# Nanobody design against Duganella ParE

The target is the plasmid stabilization system protein ParE from Duganella.

Target sequence: MARIELMPEALDDLDRIVNHLVQSKAVNIPKKIAEIQQAISVLQTSPRIGHAISNDKRELLIGQRRHGYVAVYSYLADIDCVFVLTIQSQRQQR

Starting nanobody (both chains are numbered sequentially, without an antibody scheme): QVQLQESGGGLVQAGGSLRLSCAASGSSISNFDMDWDRQAPGKQRELVATIDVGGTTNYADSVKGRFTISRDNAKNTVYLQMNSLKPEDTAVYYCNAIDLQSPDGDEEYWGQGTQVTVSS

Computed backbone of the complex, before any changes:
Amino acid sequence: MARIELMPEALDDLDRIVNHLVQSKAVNIPKKIAEIQQAISVLQTSPRIGHAISNDKRELLIGQRRHGYVAVYSYLADIDCVFVLTIQSQRQQR
Amino acid sequence: QVQLQESGGGLVQAGGSLRLSCAASGSSISNFDMDWDRQAPGKQRELVATIDVGGTTNYADSVKGRFTISRDNAKNTVYLQMNSLKPEDTAVYYCNAIDLQSPDGDEEYWGQGTQVTVSS
Repeated sequence: MARIELMPEALDDLDRIVNHLVQSKAVNIPKKIAEIQQAISVLQTSPRIGHAISNDKRELLIGQRRHGYVAVYSYLADIDCVFVLTIQSQRQQR
Repeated sequence: QVQLQESGGGLVQAGGSLRLSCAASGSSISNFDMDWDRQAPGKQRELVATIDVGGTTNYADSVKGRFTISRDNAKNTVYLQMNSLKPEDTAVYYCNAIDLQSPDGDEEYWGQGTQVTVSS
């Protein structure tokens, strides 16, 4: 199974997501964060499941439509490692 | 339950301006994230602008610097100020509300849309 590493920007992105959920008085914030983490964990067994956006970067869609997130990641097959670069709300896309 | 009604669409010459309104009824939008989307004929619906509960805004690259989203929670209304309009902005514009306090944490509501047509 591939190893998953969250880069500093992705960790900052998770902080921003938590802060937005707190400010919005969202219900069950830990469950929302766990859903993001579970979606990312799929990359351990399927590191190429995300849509390729360049030679070395892929996008993983998390959740549904406007309520979800996009993780941008790289997979380095030589060391079997996934580097998660960013995690952004799909509302911030485009 | 919240109901959304868009207004302010119409026909305008290129370079002109329009202000769209999205009036909400049934519930206060003060704890909702609010979006404007658009859909041109034969194209997929695209996100245009967002404003969250805290007032943070985001814009599609195609409208940055020309469009401004704002909210007035006292009037239960969201606005989209559209300046320097181009023919490419021609679309039906939809208001969307996301209730992060719903039981599933992401119930969404849509208006019926308002047509914007920008002539050359």

All structures and outcomes here come from computational prediction, and none has been measured in an assay.

## Trial 1: L100F and E108D

With the CDR3 swaps L100F and E108D, predicted binding comes out far stronger than for the starting design, which has no reliable placement on the target.

F100 lies against target H20, L21, S24 and A26, where a helix runs into a loop, and forms a backbone-to-backbone hydrogen bond with target V27. The shorter acid D108 rests on target H67 and hydrogen-bonds to it. A broad aromatic ring could anchor CDR3 on this partly nonpolar patch, but the trial cannot separate the two swaps. Both are kept, and this design becomes the current lead.

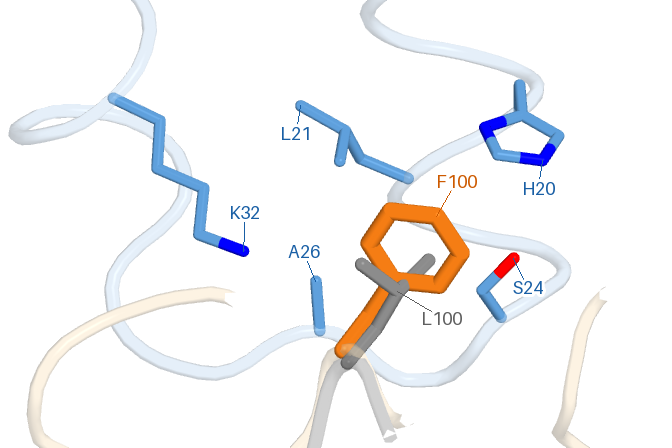
L100F beside target H20, L21, S24, A26 and K32, with the old side chain in gray, the new one in orange and target residues in blue. Only one of the repeated predictions is pictured each time, with dashes for its possible hydrogen bonds; the text counts only contacts that most of the models share.

## Trial 2: D35N, G54M and I98L

For D35N in CDR1, G54M in CDR2 and I98L in CDR3, the prediction is improved binding relative to the current lead.

G54 only grazes target Q23, whereas M54 reaches across both H20 and Q23 on the target helix. L98 keeps the isoleucine's contacts with target H67 and R91 and adds R66. N35 gives up the aspartate's salt bridges to those two arginines, so the added nonpolar contact may outweigh the lost charge pairing.

Elsewhere, binder D99 and E107 gain backbone hydrogen bonds to target H67, and binder K64 no longer sits near the like-charged target R94. The hydrogen bonds from F100 and D108 disappear. All three swaps carry forward, with no single one earning the credit.

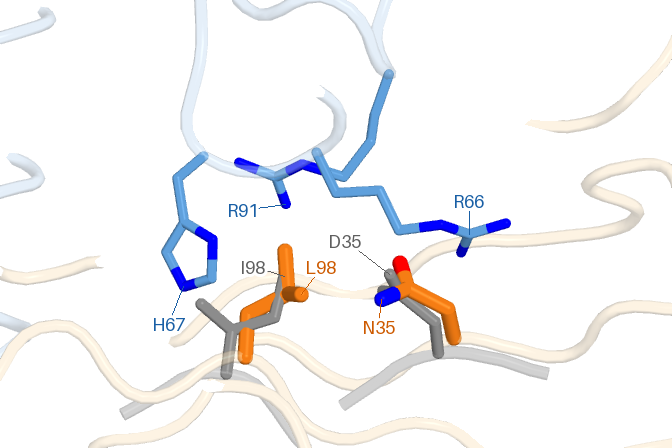
I98L and D35N with target R66, H67 and R91.

## Trial 3: D106E and D108M

With D106E and D108M in place in CDR3, modelled binding is weaker than for the current lead.

Both aspartates are only loosely engaged in the lead. The longer E106 forms a salt bridge with target K32 and leans on target H67, while M108 settles against target R66. However, binder T50 loses target R91, L98 loses R66, and D99 loses its backbone bond to H67. The new contacts may come at the expense of the existing fit. Neither swap is kept.

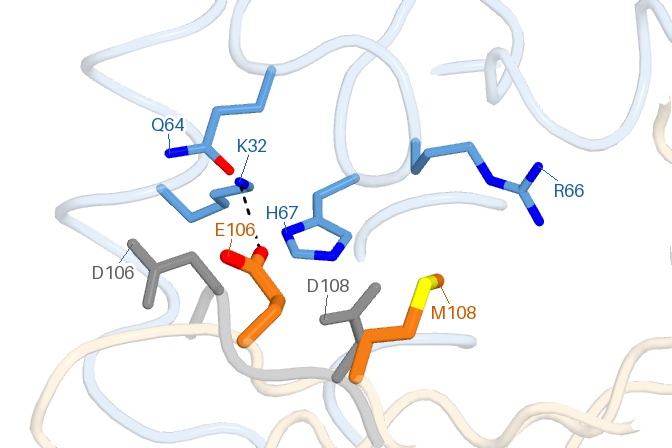
D106E and D108M with target K32, Q64, R66 and H67.

## Trial 4: N31W, M54E and D108T

Carrying N31W in CDR1, M54E in CDR2 and D108T in CDR3, the nanobody is expected to bind far worse than the current lead.

The model no longer settles on a bound arrangement. In the lead, N31 touches target K25, M54 covers target H20 and Q23, and D108 brushes target R66 and H67. Tryptophan may be too bulky beside the lysine, or glutamate a poor substitute for methionine's nonpolar surface, but there are no new contacts to test either idea. The swaps are dropped.

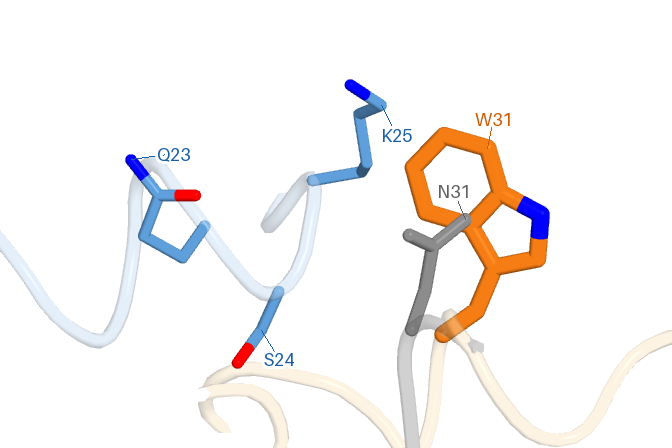
N31W laid onto the earlier design's pose, near target Q23, S24 and K25.

## Trial 5: D33E, N58I and L98T

With D33E in CDR1, N58I in CDR2 and L98T in CDR3, computed binding comes out far weaker than for the current lead.

E33 retains the hydrogen bond to target H20 and the salt bridge to target R91, but loses the aspartate's close fit against both. T98 trades leucine's contact with target R66, H67 and R91 for a hydrogen bond to R91. I58 still touches target Q92 and adds R94. Binder T50, V53 and M54 also lose contact with target R91, S24 and H20, respectively.

New polar links, including one from binder N35 to target R91, do not compensate, which suggests that snug packing matters here. The lead stays as it is.

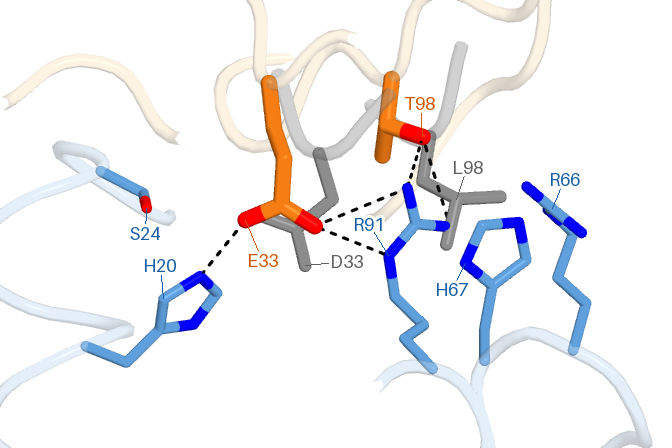
D33E and L98T with target H20, S24, R66, H67 and R91.

## Trial 6: V53N, F100L and D106S

The prediction for V53N in CDR2, with F100L and D106S in CDR3, is weakened binding relative to the current lead.

V53 sits against target Q23 and S24, and N53 adds hydrogen bonds to the Q23 backbone and to S24. L100 holds on to target S24 and A26 but misses H20 and H67, which the phenyl ring reaches. S106, like the aspartate, hardly engages the target.

Binder T56, N58 and D108 gain hydrogen bonds, while D99 and E107 lose theirs to target H67. The smaller footprint at position 100 is a plausible cause, though it is not isolated. None of the swaps is retained.

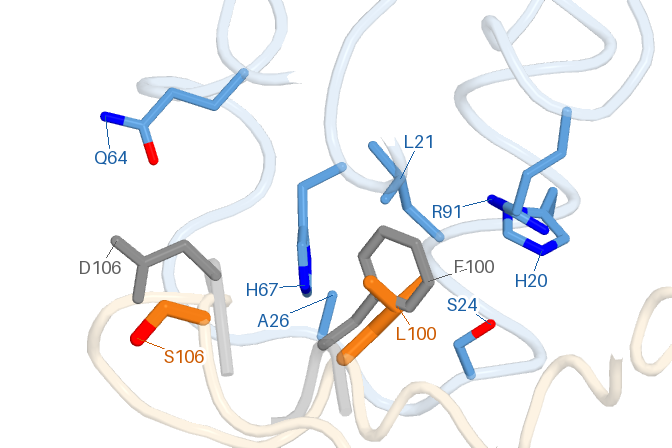
F100L and D106S with target H20, L21, S24, A26, Q64, H67 and R91.

## Trial 7: N58W, F100L and Q101R

With N58W in CDR2 and F100L and Q101R in CDR3, predicted binding to the target is far weaker than for the current lead.

W58 keeps the contact with target Q92 and adds a hydrogen bond to its backbone. L100 again lets go of target H20 and H67. R101 lies against target K25 as the glutamine does, but brings a positive charge next to a lysine. Binder D33 also stops packing against target H20, and L98 against R66 and R91, although D108 gains a salt bridge to R66.

A second setback with L100 supports a preference for the aromatic ring, but the other swaps may contribute. All three are discarded.

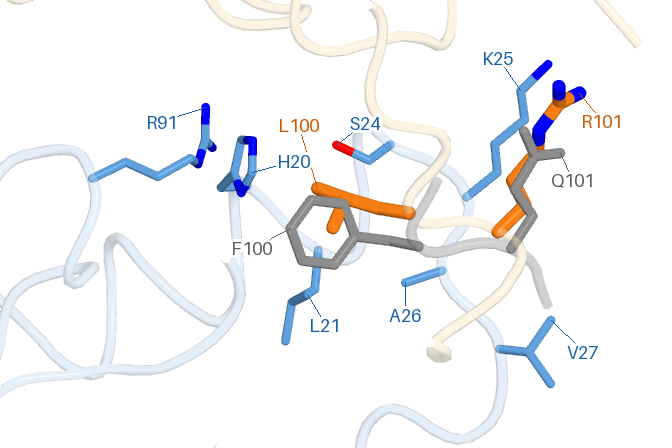
F100L and Q101R with target H20, L21, S24, K25, A26, V27 and R91.

## Trial 8: V53T, D99L and D106S

Given V53T in CDR2 plus D99L and D106S in CDR3, the nanobody is expected to bind far worse than the current lead.

No dependable complex emerges. T53 puts a hydroxyl in place of a methyl where valine meets target Q23 and S24. D99 bonds to target H67 through the backbone, so leucine might act indirectly by changing the loop's shape. D106S removes a charge with little target contact. The cause remains unresolved, and the lead is unchanged.

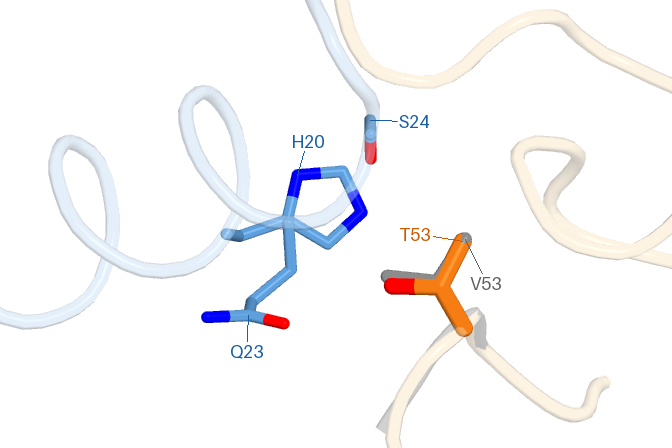
V53T laid onto the earlier design's pose, near target H20, Q23 and S24.

## Trial 9: S28T, N31H and T56R

With S28T and N31H in CDR1 and T56R in CDR2, modelled binding comes out about equal to the current lead.

H31 keeps the asparagine's contact with target K25, adds S24 and hydrogen-bonds to the backbone of Q23. Binder position 28 stays clear of the target with either side chain. T56 has no lasting contact, but R56 approaches the like-charged target R16. That repulsion could cancel a gain from histidine, or each swap could simply matter little. They are not carried forward.

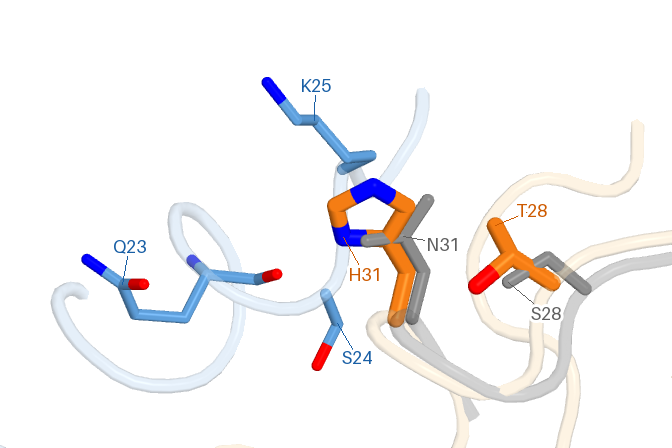
N31H and S28T with target Q23, S24 and K25.

## Trial 10: Q101L and G105Q

For the CDR3 pair Q101L and G105Q, the prediction is sharply weakened binding relative to the current lead.

The variant cannot be placed on the target with confidence. Leucine removes the polar amide that Q101 presents beside target K25. G105 only skims target K32 and H67, but glycine allows backbone turns that other residues resist, so glutamine could distort CDR3. Either may be responsible, and both are dropped.

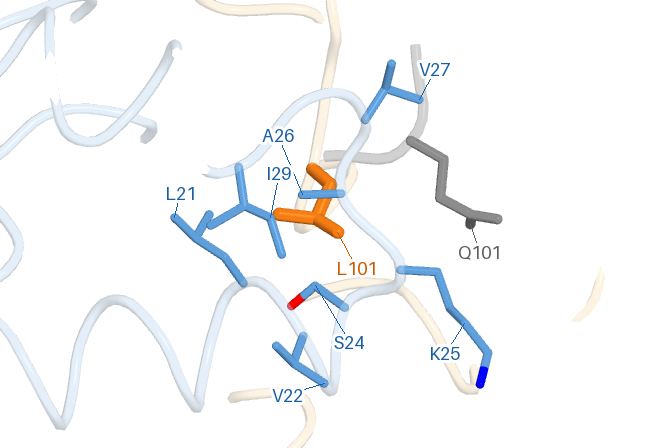
Q101L laid onto the earlier design's pose, near target L21, V22, S24, K25, A26, V27 and I29.

## Trial 11: Q101P and D108N

With Q101P and D108N in place in CDR3, computed binding is far weaker than for the current lead.

Again there is no reliable complex. Proline replaces the side chain that meets target K25 and constrains the backbone right beside binder F100. Asparagine keeps the size of D108 but removes its negative charge near target R66 and H67. Loop shape and charge are both possible explanations. Neither swap is kept.

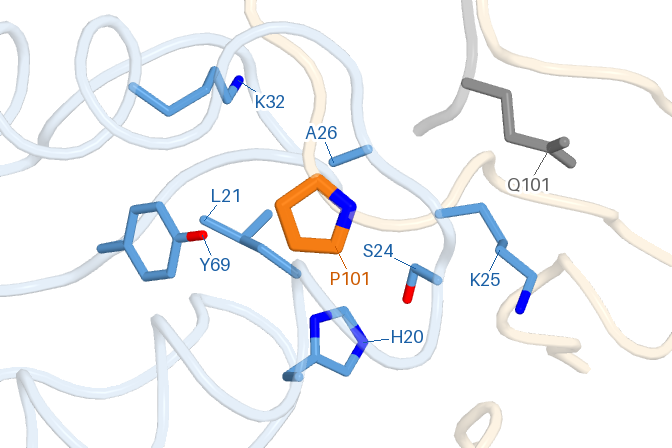
Q101P laid onto the earlier design's pose, near target H20, L21, S24, K25, A26, K32 and Y69.

## Trial 12: M54F, Q101R and G105R

Bearing M54F in CDR2 with Q101R and G105R in CDR3, the nanobody is expected to bind far worse than the current lead.

Its position on the target is uncertain. Judging from the lead, the new arginines would sit near target K25 and K32, where they could be repelled. F54 also puts a rigid ring where flexible methionine fits against target H20 and Q23. Arginine, leucine and proline at binder position 101 all accompany large losses, hinting that glutamine suits the site, though none is tested alone. The lead stands.

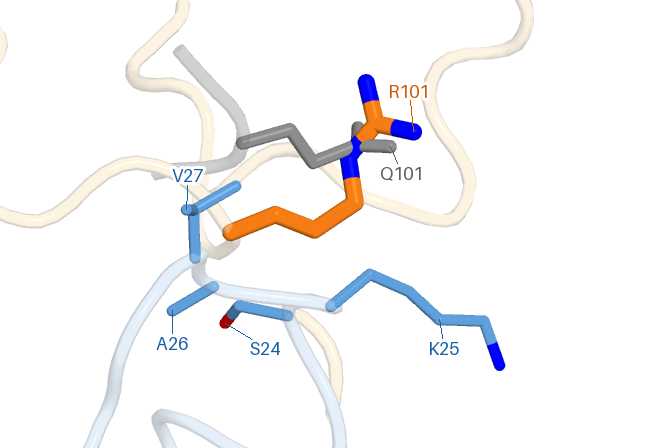
Q101R laid onto the earlier design's pose, near target S24, K25, A26 and V27.

## Trial 13: S30E, N31H and T56I

With S30E and N31H in CDR1 and T56I in CDR2, predicted binding comes out stronger than for the current lead.

H31 lies against target S24 as well as K25, extending the asparagine's reach. Binder positions 30 and 56 make no lasting target contact before or after. Unlike R56 in trial 9, I56 brings no positive charge toward target R16, and E30 might complement the target's basic surface from a distance. Because H31 also appears in that neutral trial, the contacts do not fully explain the gain. All three swaps join the current lead.

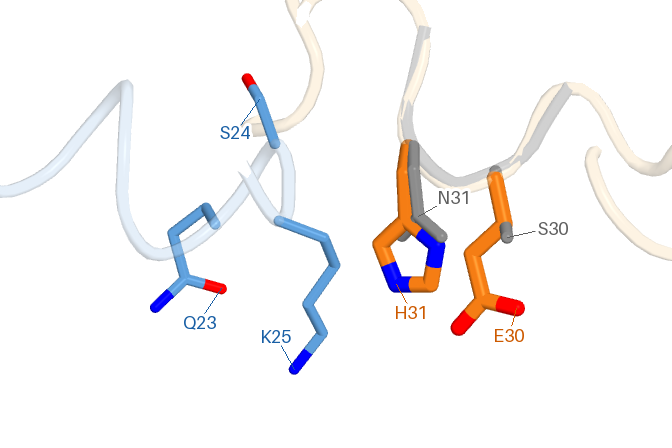
N31H and S30E with target Q23, S24 and K25.

## Trial 14: V53A and N96L

The prediction for V53A in CDR2 and N96L in CDR3 is greatly weakened binding relative to the current lead.

Alanine scarcely reaches target Q23 and S24, which valine covers. L96 touches target R66 but cannot make the asparagine's side-chain hydrogen bond to it. Binder D99 loses its backbone bond to target H67, while D106 gains contact with H67 and a salt bridge to target K32. Each swap removes an interaction in a different part of the site, so both may contribute. They are discarded.

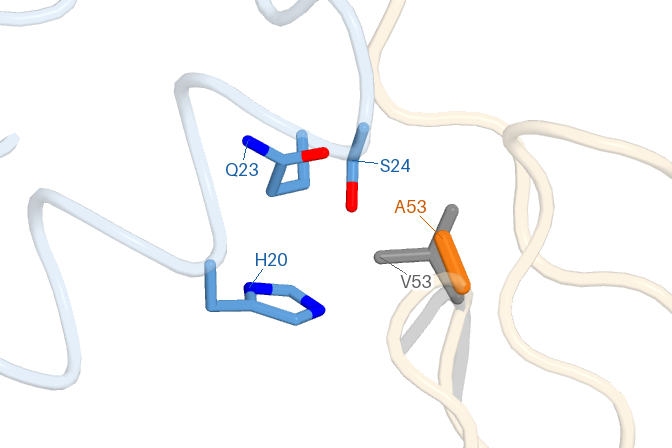
V53A with target H20, Q23 and S24.

## Trial 15: F32K, S102I and E107K

With F32K in CDR1 and S102I and E107K in CDR3, modelled binding is about the same as for the current lead.

Binder position 32 stays off the target, and position 102 only grazes target V27 with either side chain. K107 loses the glutamate's backbone hydrogen bond to target H67. Small shifts elsewhere may balance out: binder D33 packs against target R91, F100 bonds to the V27 backbone and D106 pairs with target K32, while N58 leaves Q92. The swaps are not adopted.

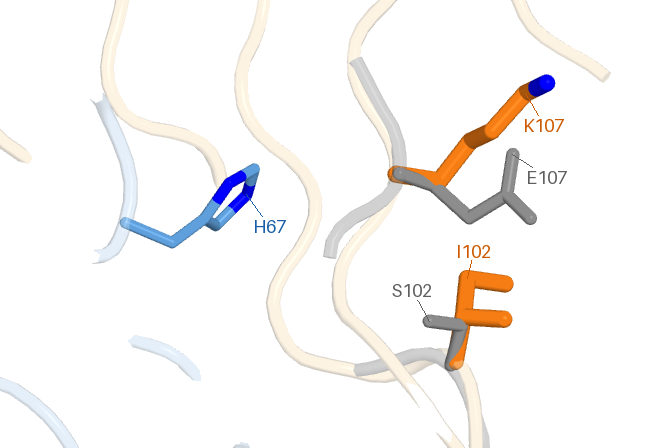
E107K and S102I with target H67.

## Trial 16: S102I and E107K

With only S102I and E107K, the nanobody is expected to bind about as well as the current lead.

I102 makes no lasting contact, and both binder positions 99 and 107 lose their backbone bonds to target H67. Meanwhile binder D33 and N58 gain interactions with target R91, and N96 sits closer against R66. Those backbone bonds therefore seem replaceable, and comparison with trial 15 suggests that F32K has little effect. Neither swap is kept.

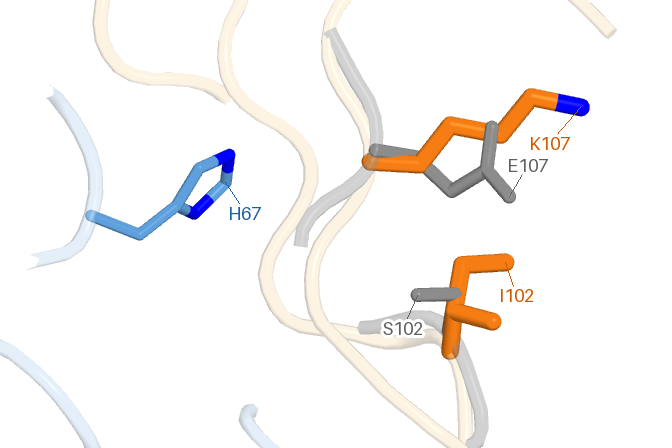
E107K and S102I with target H67.

## The final design

The best design overall comes from trial 13 and carries S30E, N31H, D35N, G54M, T56I, I98L, L100F and E108D. It is predicted to bind far better than the start, with moderate confidence in the modelled interface.

Final sequence: QVQLQESGGGLVQAGGSLRLSCAASGSSIEHFDMNWDRQAPGKQRELVATIDVMGITNYADSVKGRFTISRDNAKNTVYLQMNSLKPEDTAVYYCNALDFQSPDGDEDYWGQGTQVTVSS

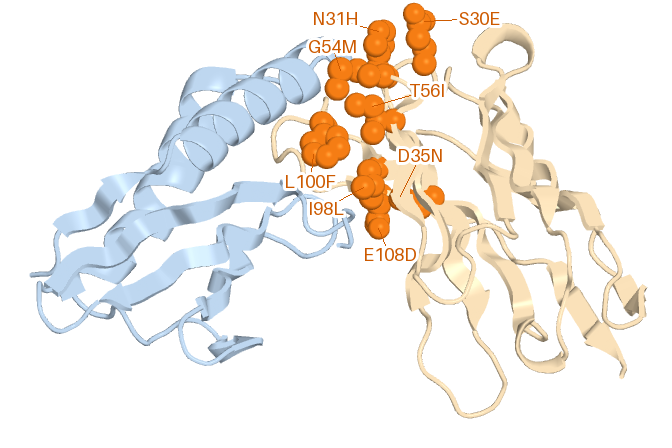
The whole final complex, with the target in pale blue, the binder in pale orange and side chains that differ from the start as orange spheres.

## What the predictions favor against ParE

Every trial combines swaps, so preferences at single positions are inferences.

Along the target helix and loop from H20 to A26, the predictions favor close, largely nonpolar packing. Binder position 100 suits an aromatic ring, with F100 touching target H20, L21, S24, A26 and H67. V53 and the flexible M54 cover the helix, and binder D52 adds contact with target H20. The polar, neutral Q101 and the ring of H31 meet target K25.

Around target R66, H67 and R91, they favor a nonpolar side chain among acidic and polar partners. Binder L98 touches all three, and the short acid D33 links target H20 to R91. Binder N96 hydrogen-bonds to R66, while framework D37 forms a salt bridge with it. Framework W110 and L47 rest against R66 and R91, respectively, and binder N58 meets target Q92.

The results argue against shrinking binder F100, making V53 or L98 smaller or polar, and replacing M54, N96, D99, Q101 or G105. Arginines near the target's lysines also look unfavorable. D108 is worth keeping despite its slight contact, since every design that replaces it fares worse. Binder positions 28, 32, 102 and 107 appear tolerant of the swaps tried. Extra hydrogen bonds and salt bridges generally bring no predicted benefit when packing is lost along the way.